The chemical problem at this site is to cover a stretch of exposed aromatic and aliphatic side chains while also accommodating the lysines, arginines and polar strand edge around it. The target is ribonuclease P protein component 2 from Candidatus Lokiarchaeota, and the binder is a 63-residue minibinder that lays two helices across it. Every structure and outcome here is computed, and none is measured.

Target sequence: MKLKYIRQRYILFEVICPSKQNFNKEVIIKAIGKKLIKFFGEYNTFKVGLWMIRWDPQNQIGILRVDNVSKYHVISAMFLIKEINSSPVIFHTRKTSGTIKRTLKIWRQIFSCLPPRQEKR

Starting binder: DEEEEEYEEIINILEEVYQEYKQEAEQAKNPEEYDFYQLALENAESVMAQVRAEYEELMAEEQ

In silico complex, binder last:
């Protein structure tokens, strides 16, 4: 089945690490990408359109942008990440949305903090 | 259907990891470890619900 329209979706998530490590965005994106490659292959992972559009390293909260058709693959891959640098983690996916504005509103409601300014594209 | 087979495989993998977290929670050595695995289990239930809902929405759009 060929889709006629592909929309962007936004995933609001946090990384919970009991050992209190603060991961940078490059570590987080690499971990997600590796898991996607493991389960879906390099070609399909490249087509996901995965971008971190907001990352708060102090609070370990972020917003990912993905193609709509790949959203449940990305959510699944994030859940399957059990550790980063030998430290146990949970990728807690809080909400998905079709717009960045709604996602930022939910960020403020759930976390009671200001999202960082837009990440470099 | 290949898309349905892939979806079911993903759900099965998530359920296997859920059971692994459940086992870890049962073997937790202190309250902090227990709370971590309980959060993982709650997240797993939420993730499986999100995955199902997104798959169903995608399939409805393909009609």
């Amino acid at each position: 089945m060929k889709l006629k329209y592909i929309r962007q979706r936004y995933i609001l998530f946090e990384v919970i690490c009991p050992s209190k490590q603060n991961f940078n965005k490059e570590v987080i994106i690499k971990a997600i990408g590796k898991k996607l490659i493991k389960f879906f292959g390099e070609y399909n992972t490249f087509k996901v359109g995965l971008w971190m559009i907001r990352w708060d390293p102090q609070n370990q909260i972020g917003i990912l942008r993905v193609d709509n058709v790949s959203k449940y693959h990305v959510i699944s891959a994030m859940f399957l990440i059990k550790e980063i640098n030998s430290s146990p983690v949970i990728f807690h996916t809080r909400k998905t949305s079709g717009t960045i504005k709604r996602t930022l509103k939910i960020w403020r409601q759930i976390f009671s903090c200001l999202p960082p300014r837009q990440e470099k594209r | 259907d290949e898309e349905e087979e892939e979806y079911e495989e993903i759900i099965n993998i998530l359920e296997e990891v859920y059971q692994e977290y459940k086992q870890e929670a049962e073997q937790a050595k202190n309250p902090e470890e227990y709370d971590f695995y309980q959060l993982a289990l709650e997240n797993a239930e939420s993730v499986m619900a999100q995955v199902r809902a997104e798959y169903e929405e995608l399939m409805a759009e393909e009609q």

Binder helix 1 covers target F39, F40, F79 and L80. Helix 2 runs from target P18 and I90, past F79 and Y72, to a basic patch at R7, R9 and K71. Each step modifies the best design so far, which I call the parent.

The first replacement is E20Y, at a helix 1 glutamate that forms a salt bridge with target K82. In simulations of the complex, the variant is predicted to bind less favorably than the parent. The tyrosine rests against K82, and binder N43 loses contact with target I90. A ring is probably a poor exchange for the charge pair.

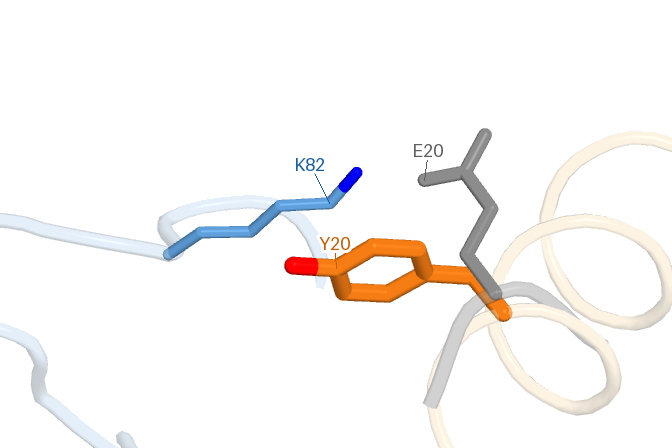
E20Y beside target K82, with the old side chain in gray, the new one in orange and the target in blue. Each close-up shows one of several predicted models, with close polar atoms joined by dashes; the text goes by what most predictions agree on, which may be fewer bonds.

Y21Q + V51W changes a helix 1 tyrosine lying against target F79 and a helix 2 valine touching target Y72. The way I read the prediction, this is a large loss for binding. No reliable placement of the binder emerges, so I can only suspect lost aromatic contact, crowding by the tryptophan, or both.

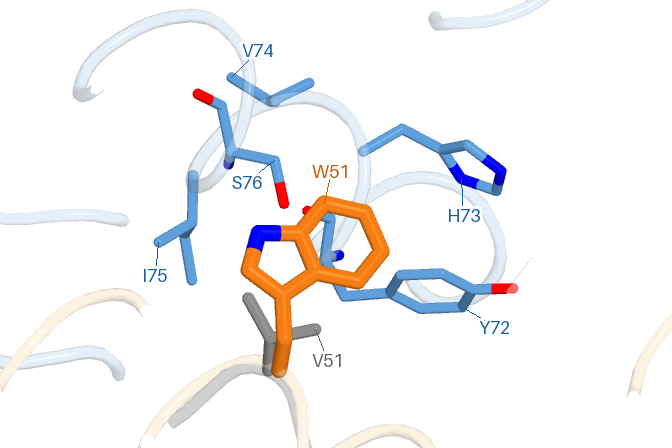
V51W, with the variant laid onto the parent's pose, near target Y72, I75 and S76.

A40Q + V51F + E57R lies entirely in helix 2, where A40 meets target I90, V51 meets target Y72 and E57 grazes target R9. The short version: predicted binding is far worse. The binding mode becomes uncertain. Two small interface residues grow at once and may not fit, but I cannot single out either.

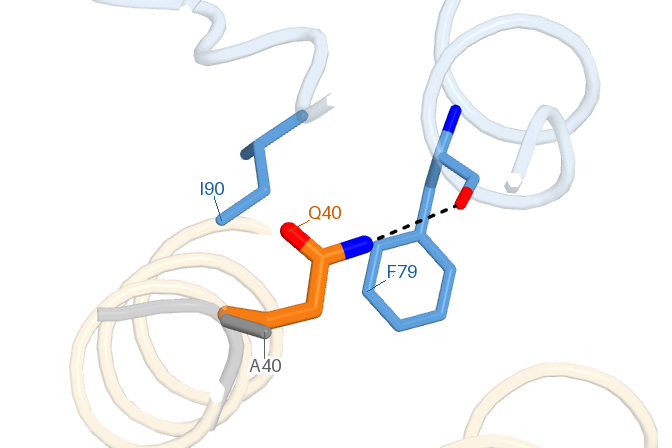
A40Q with target F79 and I90.

Y55F removes the hydroxyl from a helix 2 ring that leans on target Y72. With it in place, modelled binding is about the same as for the parent. Phenylalanine keeps the contact, suggesting that the hydroxyl adds little. The parent retains its tyrosine.

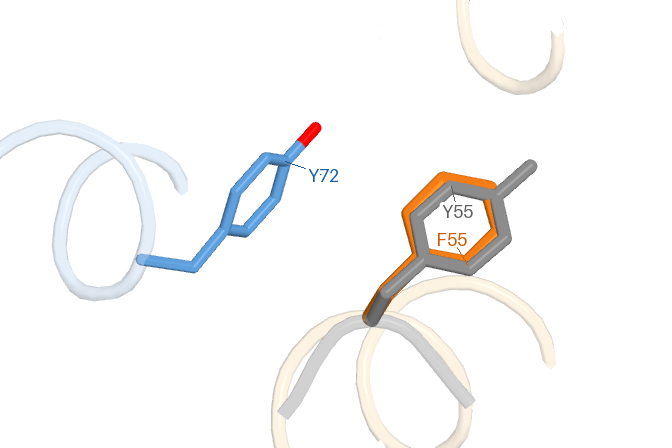
Y55F next to target Y72.

F36T replaces a ring early in helix 2 that nestles among target P18, P88, V89 and I90. The calculation places it far below the parent, with no dependable geometry for the complex. Threonine is presumably too short to span this hydrophobic patch.

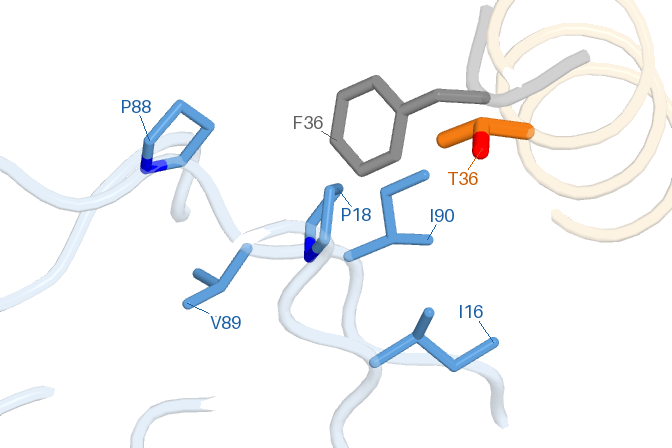
F36T among target P18, P88, V89 and I90.

A44K changes a helix 2 alanine that faces target F79. In the simulated complex, its predicted binding is far less favorable than the parent's. The lysine still touches F79, but its neighbors shift: target I75 trades binder V47 for Q50 and V51, and binder V17 leaves target K82. I infer that a long, charged chain fits badly where a methyl group sat.

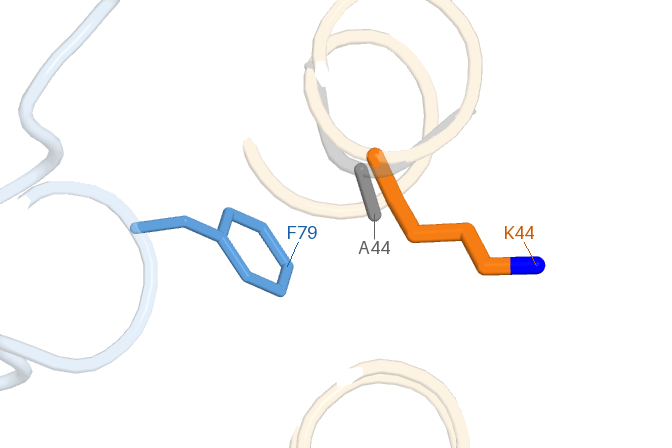
A44K opposite target F79.

Y21I + V51L tries aliphatic replacements at the positions touching target F79 and Y72, respectively. As I see it, this is a large predicted loss. The model cannot settle how the partners meet. Even leucine may be too big at 51, although losing the ring at 21 could equally be responsible.

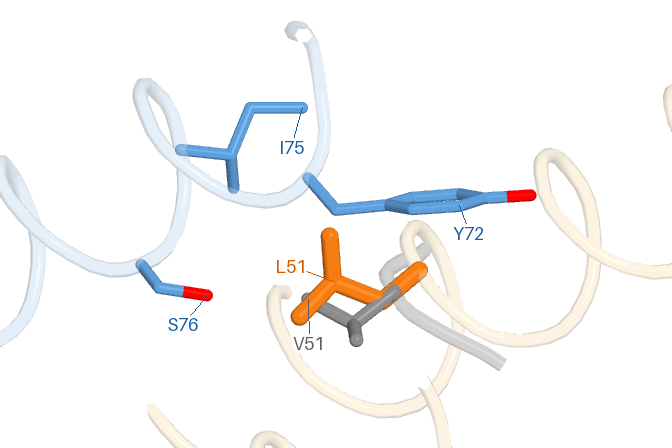
V51L near target Y72, I75 and S76.

V17Y enlarges a helix 1 valine that contacts target F79, L80 and K82. In short, the prediction is essentially no change. Tyrosine touches the same residues, so there seems to be room for a ring without an obvious reward. The parent stays as it is.

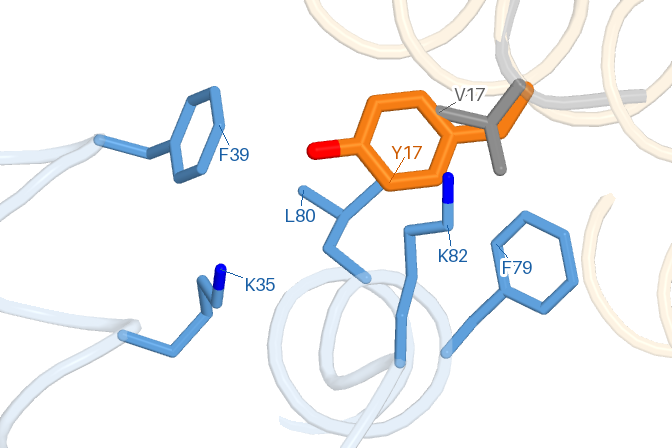
V17Y with target F79, L80 and K82.

F36D + V47W alters the ring on the target's P18 and I90 patch, along with a mid-helix 2 valine against target I75 and F79. With both in place, computed binding is much weaker than for the parent, and there is no trustworthy structure to inspect. A carboxylate on a nonpolar surface and extra bulk at the center are both plausible causes.

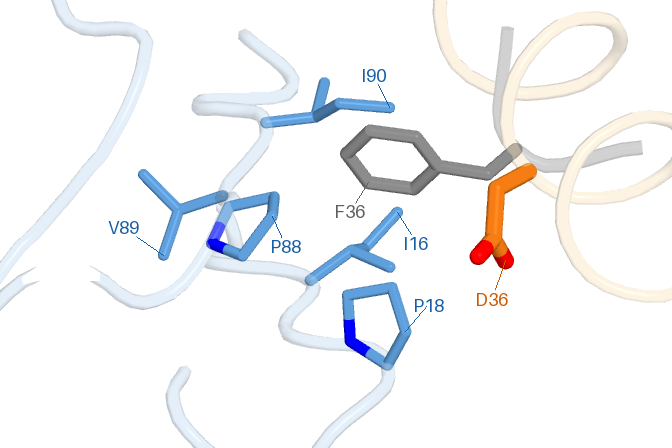
F36D, with the variant laid onto the parent's pose, near target P18, P88, V89 and I90.

In E6L + L58F, the helix 1 glutamate only brushes target F40, Y72 and H73, while the helix 2 leucine sits on target V69. The prediction puts the pair below the parent. Binder L6 now lies against target F40 and H73, and binder E3 gains a hydrogen bond to target Y72, but F58 finds no stable partner. The cost could come from vacating V69 or from removing the glutamate.

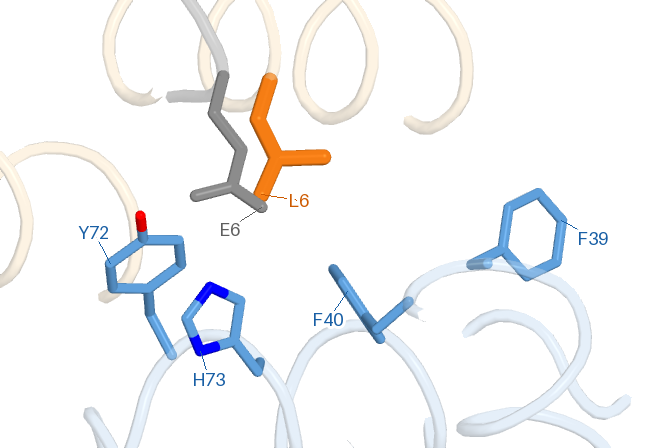
E6L beside target F40, Y72 and H73.

Y21F takes the hydroxyl off the binder ring that meets target F79. From the simulations, this variant is expected to bind less favorably than the parent. The phenylalanine keeps F79 and also reaches target K82, so the contacts do not explain the loss.

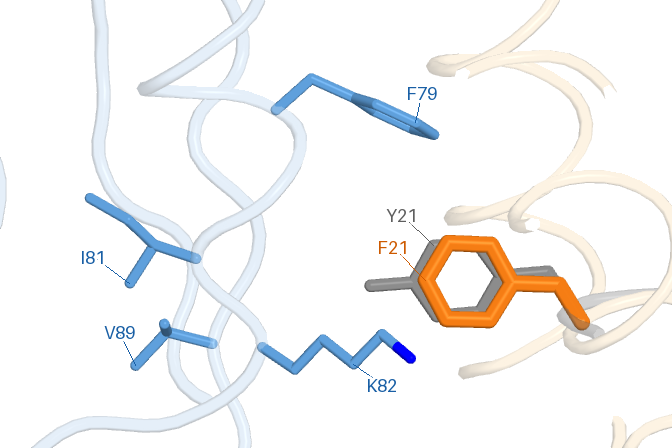
Y21F with target F79 and K82.

E9R + I10V + V17Y is confined to helix 1. E9 has no lasting contact, I10 touches target F40 and Y72, and V17 touches target F79, L80 and K82. I read this as a predicted gain for binding, and it becomes the parent. Binder R9 hydrogen-bonds to the backbone of target F39, V10 and Y17 keep their predecessors' partners, and binder Y21 picks up target K82. Since V17Y alone is neutral, the gain probably needs at least one of the other replacements. The new hydrogen bond is an attractive explanation, but no variant isolates it.

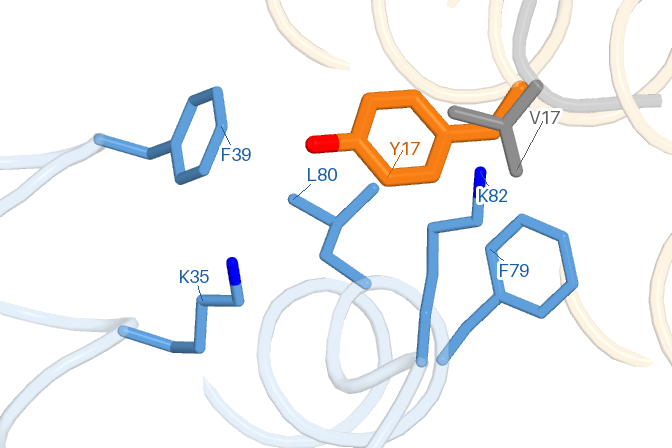
V17Y amid target F39, F79, L80 and K82.

F36Y + V47W + L58Y enlarges three helix 2 residues, which cover the target's P18 and I90 patch, I75 and F79, and V69, respectively. The calculation ranks it far below the parent. Binder Y36 hydrogen-bonds to the backbone of target V89 but gives up packing against P88 and V89. Binder W47 adds target T93 and T96, with hydrogen bonds to T93, while Y58 lets go of target V69. The new bonds apparently fail to repay the disturbed nonpolar fit.

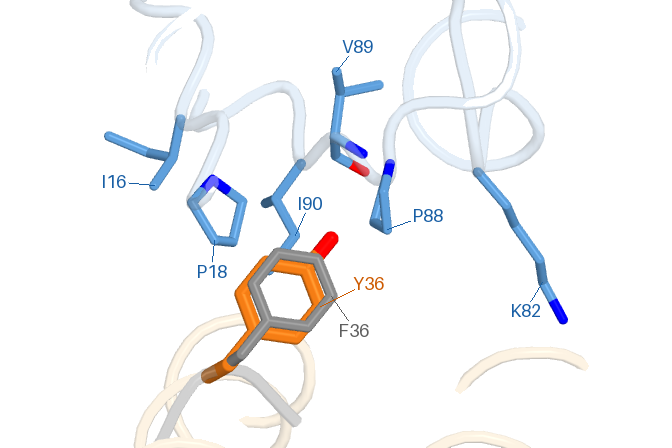
F36Y among target P18, P88, V89 and I90.

E61Q neutralizes a glutamate near the end of helix 2 that pairs with target R7 and R9 and hydrogen-bonds to target N68. With glutamine there, expected binding is about the same, and the parent is kept. Q61 only skims target K4, Y5, R7 and N68. Those salt bridges seem to be worth little, perhaps because water competes for them.

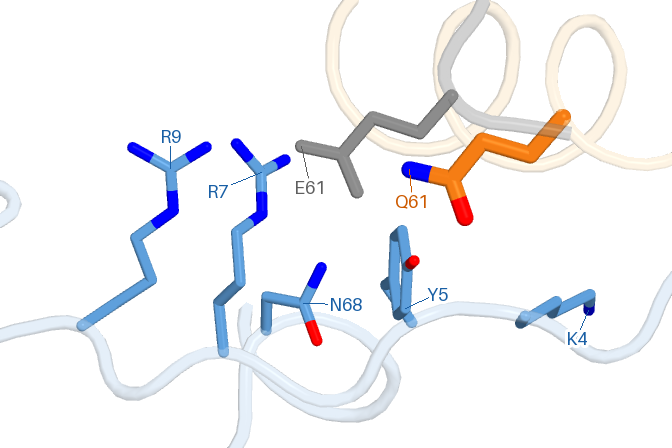
E61Q near target R7, R9 and N68.

E6Y replaces a glutamate that, in this parent, hydrogen-bonds to target H73. Modelling places it far below the parent. The tyrosine lies against target F40 and N44 and hydrogen-bonds to N44, but the H73 bond is gone and binder V10 loses target Y72. Those losses likely outweigh the additions.

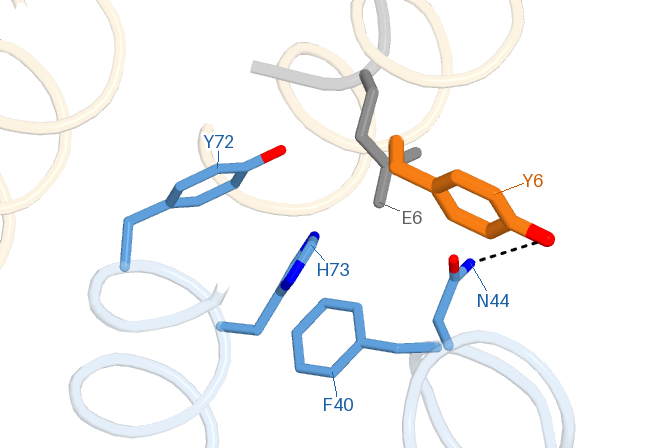
E6Y with target F40, N44, Y72 and H73.

E61M + E62M removes two charges from the end of helix 2. E61 engages target R7, R9 and N68, while E62 forms a salt bridge with target K4 and a backbone hydrogen bond to target K2. In simulations, the variant is predicted to bind more favorably than the parent, and it takes the parent's place. Binder M61 lies along target Y5 and R7, and M62 just grazes target K2. Nonpolar contact may serve better here than exposed ion pairs, though I cannot divide the credit between the methionines.

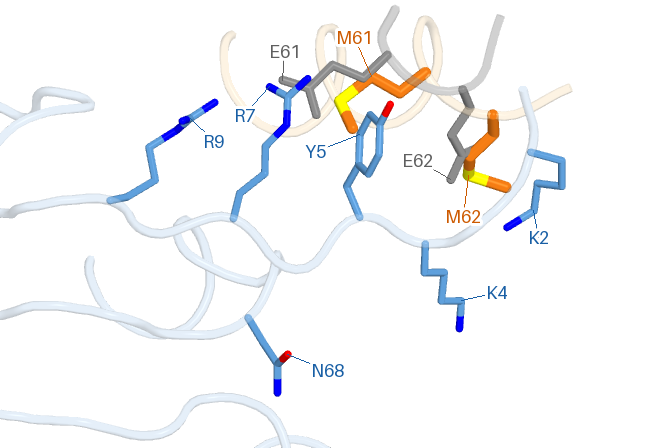
E61M + E62M beside target K2, K4, Y5 and R7.

E6M puts a flexible, nonpolar chain in place of the glutamate bonded to target H73. To my eye, the computed result is a large loss. Methionine touches target F40, but the H73 bond disappears. Binder V10 also loses target Y72, N43 its bond to the target T93 backbone, and M61 its contact with target Y5. Together with the tyrosine result, this suggests that the glutamate helps seat helix 1.

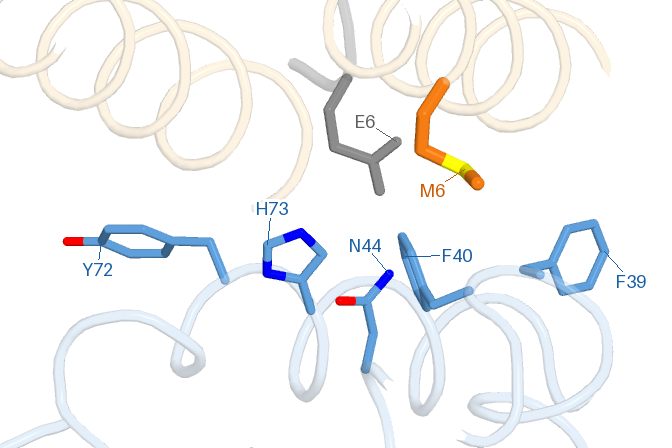
E6M near target F40, Y72 and H73.

Y17D swaps out the helix 1 ring that now covers target F39, F79, L80 and K82. The short version: binding is predicted to be worse. Aspartate keeps F79 and L80 and forms a salt bridge with K82, but loses F39. Binder N43 and Q50 gain contacts with target I90 and T93, respectively. Since valine and tyrosine both serve here, I suspect the penalty is for stripping water from a charge beside hydrophobic residues.

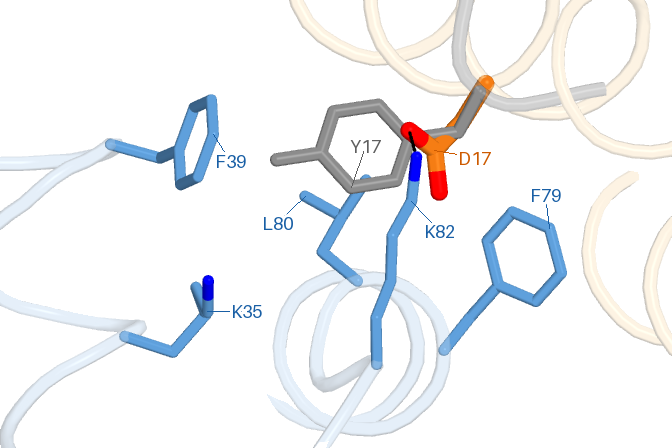
Y17D with target F39, F79, L80 and K82.

E54D shortens a helix 2 glutamate that lies against target K71 and pairs with its charge. With aspartate in place, predicted binding is stronger than for the parent, and the replacement is kept. D54 holds the salt bridge, touches target Y72 and hydrogen-bonds to its backbone. Binder V51 gains target I75, although E57 loses a salt bridge with target R7 and M61 loses target Y5. The shorter chain probably positions its carboxylate to serve both lysine and backbone.

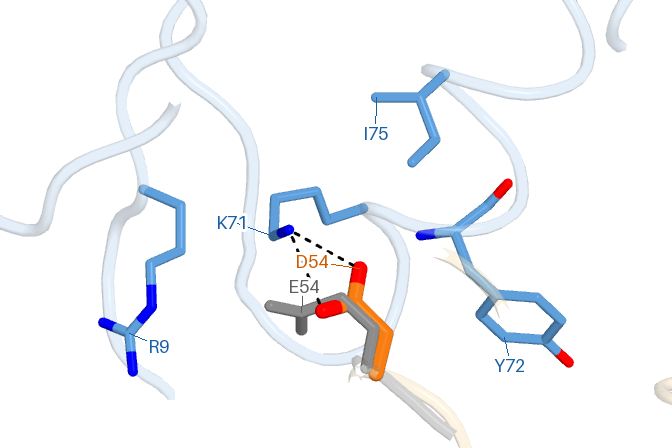
E54D beside target K71 and Y72.

The best design is therefore E9R + I10V + V17Y + E54D + E61M + E62M. It is predicted to bind far better than the start, and its interface is modelled with confidence.

Final binder: DEEEEEYERVINILEEYYQEYKQEAEQAKNPEEYDFYQLALENAESVMAQVRADYEELMAMMQ

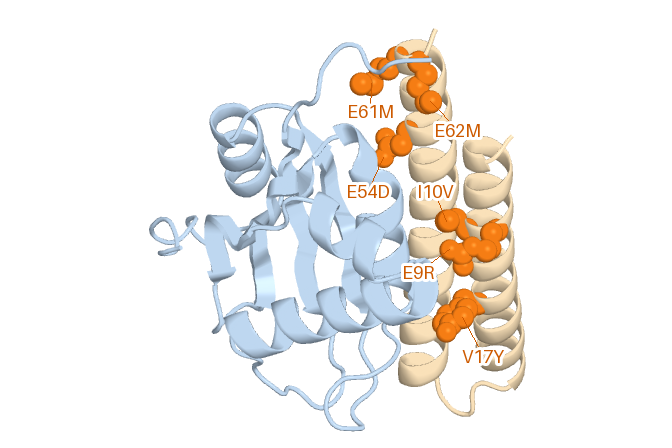
The whole final complex, with the target in pale blue, the binder in pale orange and side chains that differ from the start as orange spheres.

What the predictions favor is a closely fitted hydrophobic center. Binder V10, I13, L14, Y17 and Y21 cover the target surface from F39 and F40 to F79 and L80, while small residues at 40, 44, 47 and 51 let helix 2 lie close. Position 36 does best with phenylalanine, position 21 prefers tyrosine, and position 17 accepts valine or tyrosine. Leucine at 58 keeps a contact with target V69 that aromatic rings lose.

Around that center, they favor well-placed polar groups: glutamate at 6 for target H73, glutamate at 20 for target K82, and aspartate at 54 for target K71 and the Y72 backbone. Arginine at 9 and methionines at 61 and 62 belong to favorable combinations, with M62 finally resting on target M1 and L3. The predictions argue against lysine at 44, aspartate at 17, a small polar residue at 36 and hydrophobic replacements at 6. They also caution against extra bulk at 40, 47 and 51, though that evidence comes only from combined replacements.